# Mutating a minibinder against a DUF370 protein

The target is a DUF370 domain-containing protein from Bacillota. Its binding site combines strand residues, including I17, I19, F20, C59 and E63, with helical residues such as K14, Y30, Y34 and L78 and a loop carrying R82, F83 and M84 in the sequence below.

Target sequence: MYLHLGQDTVIQTKDIIGIFDLENSTISKYTREYLAKAEKEGKVVNVSMEMPKSFVLCCDRAEQITVYISQISSTTLLKRSRFMENLSNV

Starting minibinder, 73 residues: DPPEREEAVKFHAETEEEMIRKIERLAEVIGGQNSIAEGEFRGERMRVRFDAERAVATVRVNGREFRIEYPPR

Predicted structure:
């Protein structure tokens, strides 16, 4: 199962730890510190040059952390992931 | 003082082990402040409340409630 984050970026939904609204989540200094650390460690992927609206925290089976920053809202991304899951309904 | 409330964070889990691991990873991001995350467990809506003072996440799904302790900040 895959989720499109914009541009040519596609991720596996099983690797998703969380989908965050960027503006609201970064009100918290703890979230800002996490994102700053992730950026320093080279773990941040900016999906596009457009106004960022969300970030998606991923952790794969090898425990590699990636933070995707996307122009697509967290509400839209969540809806897309649920919609695809519901269609697969098995 | 920062606000108590956080915007909901969204994730999916299919097994309890996956859910616990994902909640522990979420706590690294938002567990330093009182926070609420919403997600799905086996297609059912799930709500997780992070209590930063106690470093405990309280999970509610399908009428059940349980607690996950996480490392404090």
């Amino acid at each position: 199962m895959y989720l499109h984050l914009g541009q040519d970026t596609v991720i596996q939904t099983k690797d998703i730890i969380g989908i965050f609204d960027l503006e609201n989540s970064t009100i918290s200094k703890y979230t800002r510190e996490y994102l700053a650390k992730a950026e320093k460690e080279g773990k941040v992927v900016n999906v596009s040059m457009e106004m960022p609206k969300s970030f998606v925290l991923c952790c794969d089976r090898a425990e590699q952390i990636t933070v995707y920053i996307s122009q697509i809202s967290s509400t839209t991304l969540l809806k897309r992931s649920r919609f695809m899951e519901n269609l697969s309904n098995v | 003082d920062p606000p108590e409330r956080e915007e909901a964070v969204k994730f999916h889990a299919e097994t309890e082990e996956e859910m616990i691991r994902k909640i522990e990873r979420l706590a690294e991001v938002i567990g330093g402040q009182n926070s609420i995350a919403e997600g799905e467990f086996r297609g059912e809506r799930m709500r997780v409340r992070f209590d930063a003072e106690r470093a405990v996440a309280t999970v509610r799904v399908n009428g059940r409630e349980f607690r996950i302790e996480y490392p404090p900040r």

All structures and binding outcomes here are predictions from modeled complexes, not measurements. Each variant is built from the best design so far, called the reference, and compared with it. Mutated positions always belong to the binder.

## Variant 1

Do E to G at position 7, K to R at position 10 and K to M at position 22 weaken or strengthen binding?

Result: They greatly weaken predicted binding. M22 still lies against target I17 but cannot donate lysine's hydrogen bonds to the backbone of target K14 and I16. R10 reaches target S81 and R82, giving up the backbone pairing with target I19. Either loss could matter.

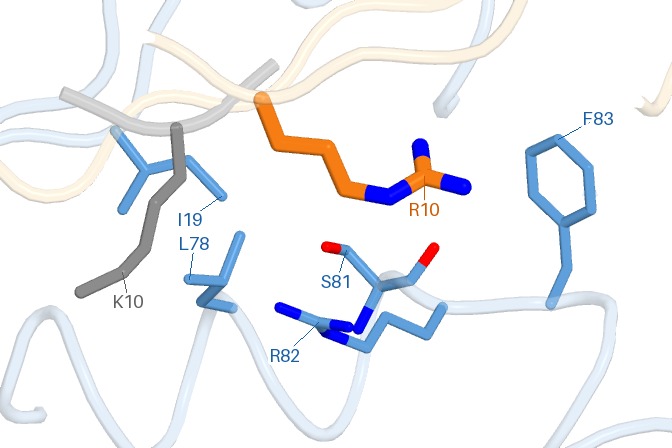
K to R at position 10, with the old side chain gray, the new one orange, and target residues including I19, S81 and R82 blue. In every panel, a dashed line is a polar contact in that particular model; the discussion ignores those that don't recur across predictions.

## Variant 2

Is a variant with E to L at position 14, R to P at position 21 and V to L at position 29 expected to keep, gain or lose binding?

Result: It is likely to lose a great deal. P21 removes a salt bridge to target E63, and proline may distort the binder's first helix. L29 retains contact with target F20 and Y34 and adds T31 and F55, without rescuing the combination.

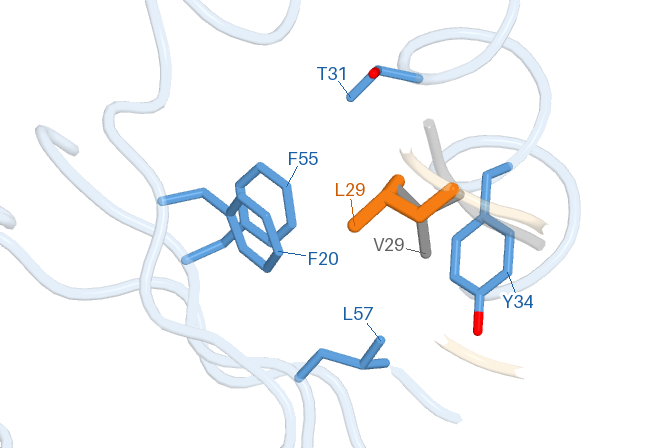
V to L at position 29, with target F20, T31, Y34 and F55.

## Variant 3

How does binding compare with the reference after K to Q at position 22 and R to V at position 45?

Result: It is predicted to be much weaker. The shorter, neutral Q22 keeps contact with target I17 but loses the hydrogen bonds to target K14 and I16, again suggesting that lysine's charged tip matters. Position 45 makes no lasting contact, though an effect on the fold is possible.

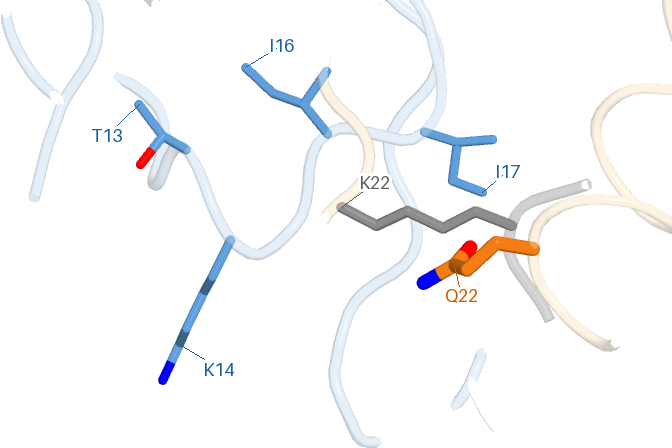
K to Q at position 22, with target K14, I16 and I17.

## Variant 4

Up, down or flat: binding after V to S at position 9 and K to G at position 10?

Result: Up, in the prediction, and this becomes the reference. S9 takes over position 10's backbone hydrogen bond with target I19 and its contact with target L78. Binder A8 now rests on target F20, and binder R5 hydrogen-bonds to target N24. Glycine's flexibility may let the loop settle into this shifted register.

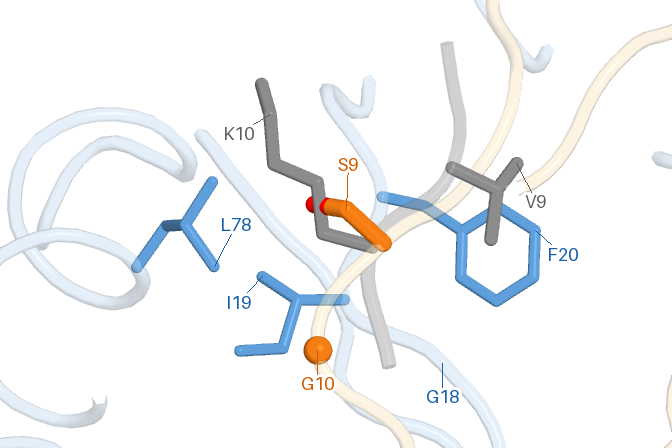
V to S at position 9 and K to G at position 10, with target I19, F20 and L78.

## Variant 5

Do K to A at position 22, I to K at position 30 and E to T at position 38 weaken or strengthen binding?

Result: They weaken modeled binding sharply. A22 loses the hydrogen bond to target K14 and hardly reaches target I17. K30 brings a charge near the hydrophobic target F20, a second plausible cost, while T38 gives up a faint contact with target R82.

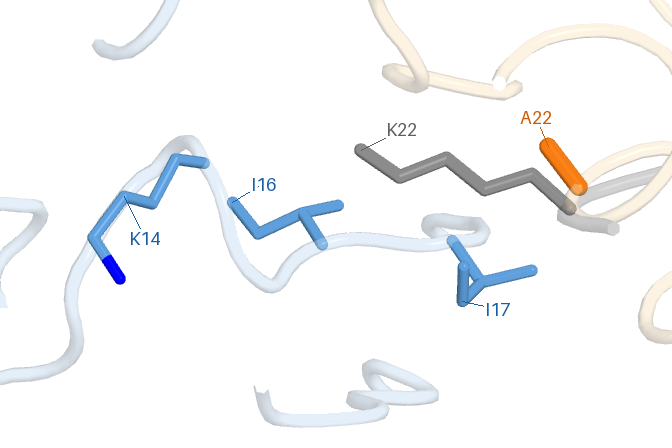
K to A at position 22, with target K14, I16 and I17.

## Variant 6

Should we expect to keep, gain or lose binding with H to I at position 12, R to L at position 25 and I to P at position 30?

Result: A large loss is expected. L25 lies against target I17 and C59 but cannot form arginine's salt bridge with target E63. The binder shifts, and its loops lose contacts with target F20, L78 and S28. Proline in the first helix is a plausible cause, though it is not tested alone.

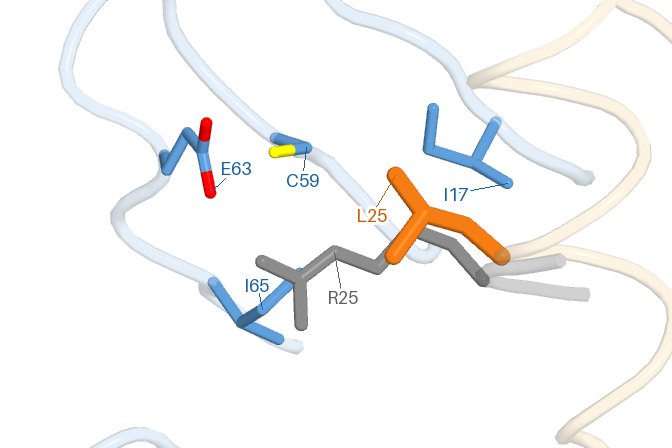
R to L at position 25, with target I17, C59, E63 and I65.

## Variant 7

How does a variant with S to V at position 9 and V to D at position 29 bind compared with the reference?

Result: It is predicted to bind far more weakly, and the model cannot place it reliably. In the reference, V29 sits against target F20 and Y34, where burying a carboxylate should be costly. That is the likelier problem, since the starting design docks with valine at position 9.

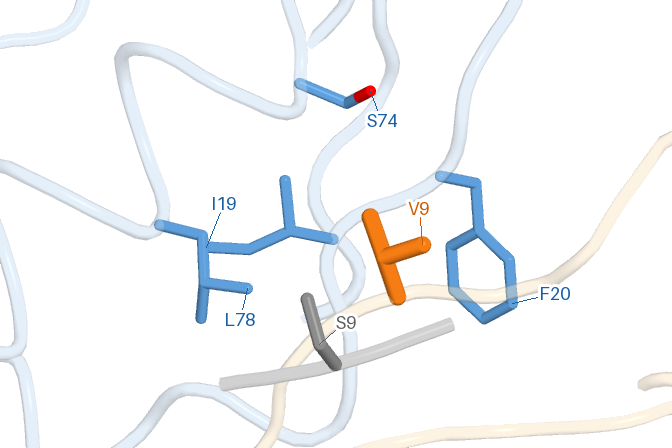
S to V at position 9, with target I19, F20 and L78.

## Variant 8

Up, down or flat: binding after H to N at position 12, E to F at position 28 and I to Y at position 30?

Result: Far down, as modeled. N12 and F28 only graze the target, like their predecessors. Y30 leans on target F20, while binder F11 loses contact with target I17. The bulkier tyrosine may disturb the fit, but the contacts do not establish this.

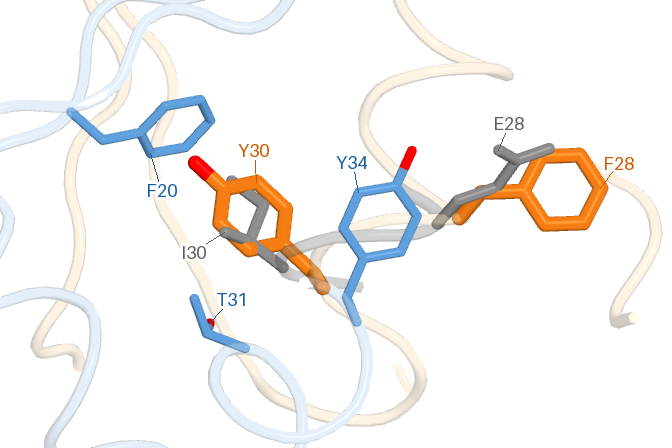
I to Y at position 30 and E to F at position 28, with target F20, T31 and Y34.

## Variant 9

Do F to A at position 11 and E to A at position 28 weaken or strengthen binding?

Result: They greatly weaken predicted binding, leaving no trustworthy docked arrangement. The reference's F11 covers target I17, whereas E28 only brushes target Y34. Losing the large hydrophobic ring therefore seems the more likely cause.

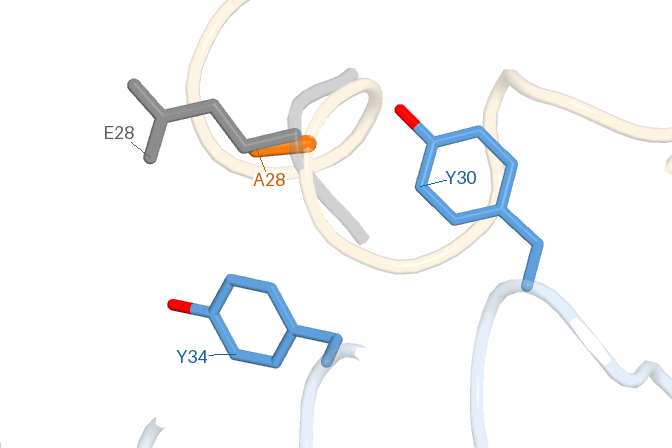
E to A at position 28, with target Y30 and Y34.

## Variant 10

Is a variant with H to R at position 12, Q to E at position 33 and F to W at position 66 expected to keep, gain or lose binding?

Result: It is expected to gain, and all three mutations enter the reference. Histidine scarcely reaches the target, but the longer R12 donates hydrogen bonds to the backbone of target S81 and R82. Binder E33 keeps the hydrogen bond to target S28 and adds contact with target Y30. Both may help, while W66 has no stable target contact.

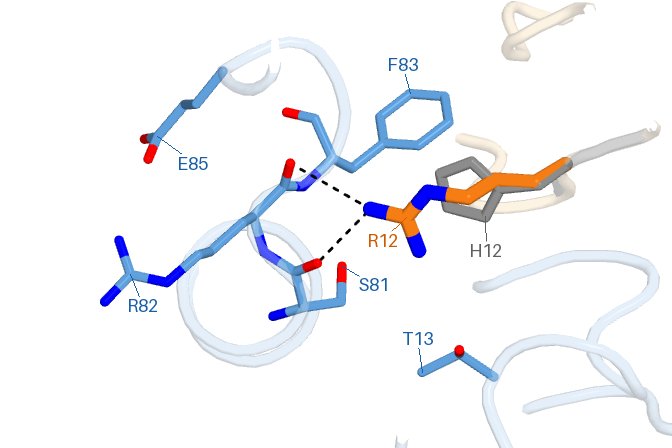
H to R at position 12, with target S81, R82 and E85.

## Variant 11

How does binding compare with the reference after L to V at position 26 and R to E at position 73?

Result: Computed binding is much weaker. The shorter V26 still meets target I17 but no longer reaches target F20, and E73 loses arginine's contact with target Y30. Binder E33 also drops its hydrogen bond to target S28. Poorer coverage of the aromatic residues may explain the decline.

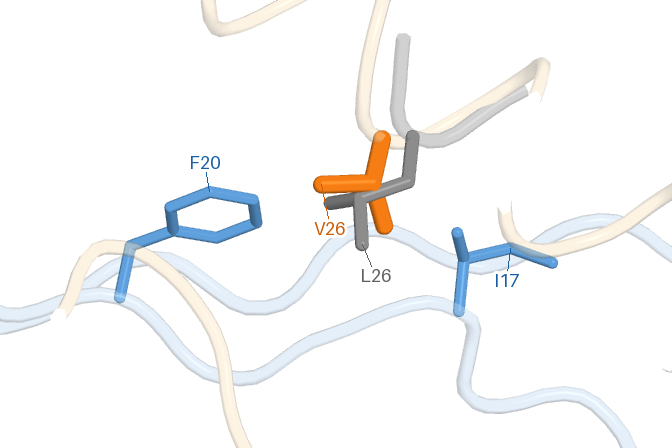
L to V at position 26, with target I17 and F20.

## Variant 12

Up, down or flat: binding after G to E at position 10 and F to W at position 11?

Result: Steeply down, by prediction. E10 gains a salt bridge with target R82, and W11 stays on target I17. However, hydrogen bonds from binder R12 to target S81 and from binder E33 to target S28 disappear. The loop may have too little room or flexibility for the larger pair.

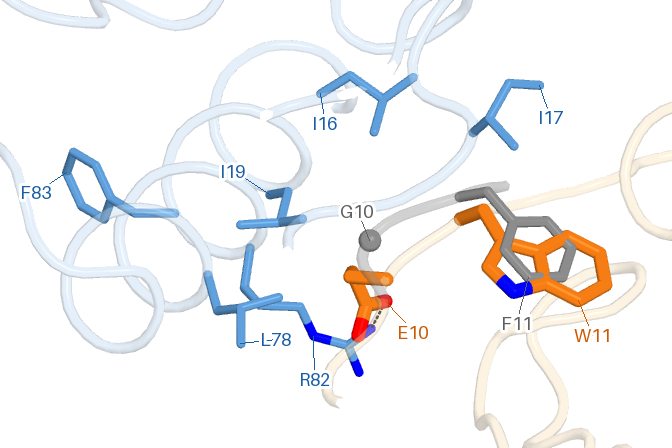
G to E at position 10 and F to W at position 11, with target I17, L78 and R82.

## Variant 13

Do E to Q at position 7, R to L at position 25 and E to D at position 28 weaken or strengthen binding?

Result: They strengthen predicted binding, making this the reference. L25 gives up the salt bridge to target E63 but offers a fully nonpolar surface to target I17 and C59. D28 stays against target Y34, Q7 remains peripheral, and binder R12 gains contact with target F83. No single mutation can be credited, but variant 6 now looks unlikely to have suffered from L25 alone.

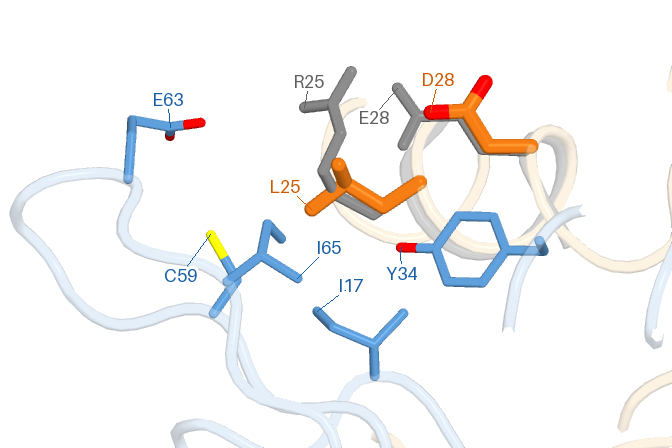
R to L at position 25 and E to D at position 28, with target I17, Y34, C59 and E63.

## Variant 14

Should we expect to keep, gain or lose binding with F to Y at position 11 and R to Y at position 21?

Result: A large loss is expected. Y21 trades the salt bridge with target E63 for contact with target C59. Y11 stays on target I17, but its hydroxyl may unsettle the loop, since binder S9 and R12 both lose target F83, and R12 loses its hydrogen bond to target R82.

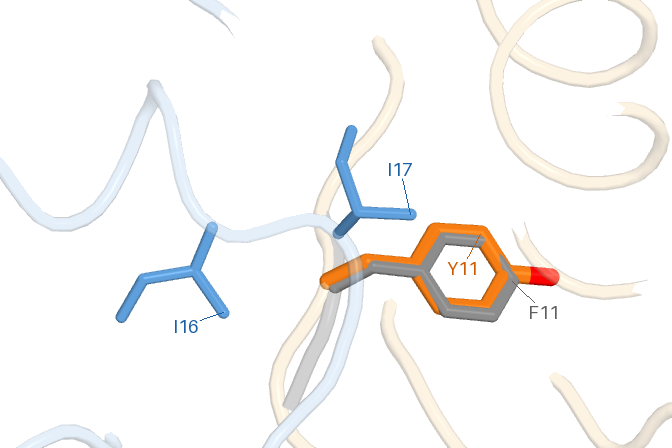
F to Y at position 11, with target I16 and I17.

## Variant 15

How does a variant with S to K at position 9 and E to P at position 69 bind compared with the reference?

Result: It is predicted to bind about as well, and the reference stays. K9 preserves the hydrogen bond with target I19, which uses only backbone atoms, and the contacts with target L78 and F83. Position 69 lies in a strand outside the interface.

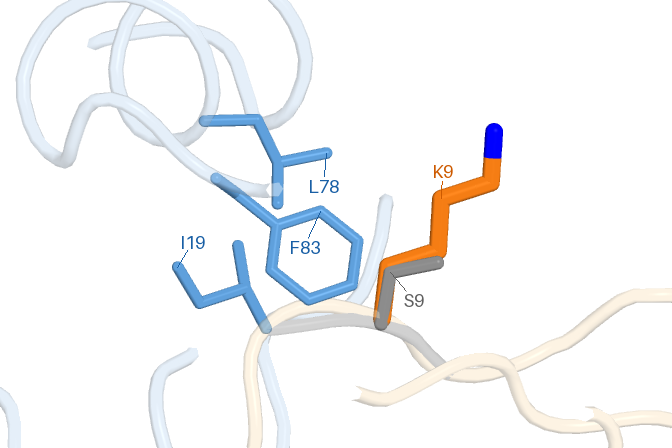
S to K at position 9, with target I19, L78 and F83.

## Variant 16

Up, down or flat: binding after S to K at position 9 and E to R at position 24?

Result: Roughly flat in the model, so neither mutation is kept. K9 again reproduces serine's contacts, and position 24 does not engage the target. Binder R12 loses target F83 and binder R21 loses its salt bridge to target E63, suggesting that neither interaction is essential.

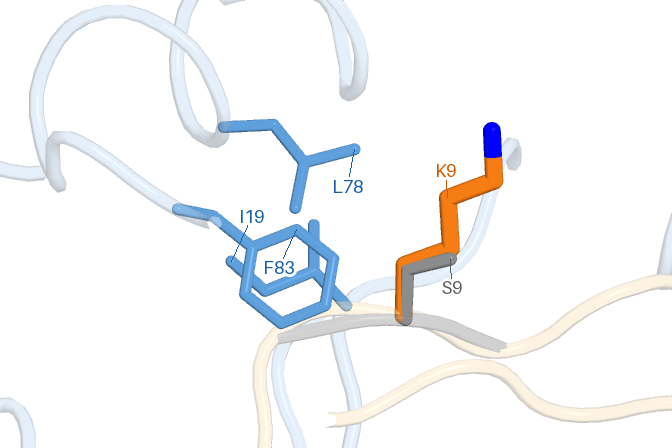
S to K at position 9, beside target I19, L78 and F83.

## Variant 17

Do E to V at position 38, G to A at position 39 and N to R at position 62 weaken or strengthen binding?

Result: Neither; predicted binding is about steady, and the reference is unchanged. V38 keeps target M84 but loses F83, while A39 and R62 add little or no contact. Binder A8 leaves target F20 and replaces binder S9 against target L78 and F83, which may compensate.

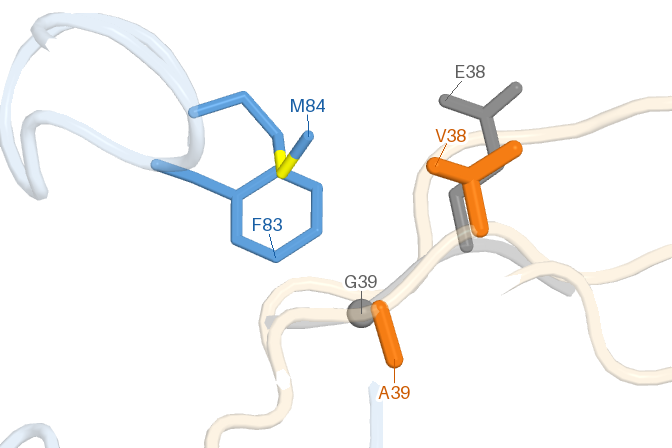
E to V at position 38 and G to A at position 39, with target F83 and M84.

## What the target wants

The best design is variant 13, which also carries the mutations of variants 4 and 10. Its interface is confidently modeled, and its predicted binding is far better than the starting design's.

Final sequence: DPPEREQASGFRAETEEEMIRKIELLADVIGGENSIAEGEFRGERMRVRFDAERAVATVRVNGREWRIEYPPR

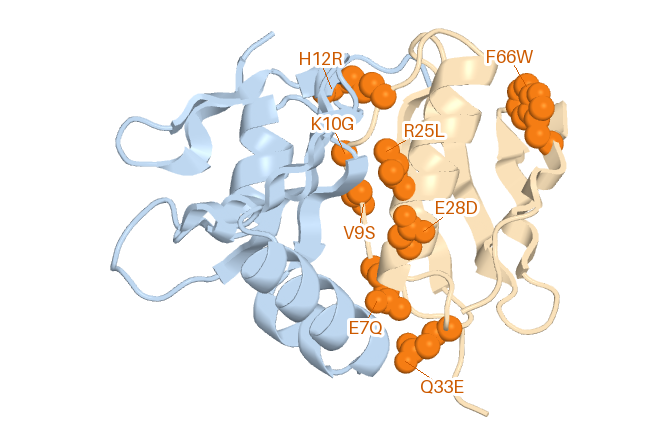
The final complex, with the target pale blue, the binder pale orange and side chains that differ from the start as orange spheres.

The predictions favor a hydrophobic face over target I17, F20, Y34 and C59, supplied by binder A8 and F11 in the loop and L25, L26 and V29 in the helix. Beside it they favor lysine at position 22, long enough to cross target I17 and hydrogen-bond to the backbone of target K14.

In the binder's loop, they favor backbone pairing between position 9 and target I19, with serine or lysine there, glycine at position 10, and arginine at position 12 reaching the backbone of target S81 and R82. At the edges, binder E33 and R73 meet target Y30, while binder E38, E40 and R45 cover target M84.

The mutations to avoid are inferred from combinations: replacing K22, shrinking F11 or L26, enlarging positions 10 and 11, putting charge at position 29 or 30, and placing proline in the first helix. R21 is safest retained, although its salt bridge appears dispensable. Overall, the predictions favor hydrophobic fit and hydrogen bonds to the target's backbone over additional salt bridges.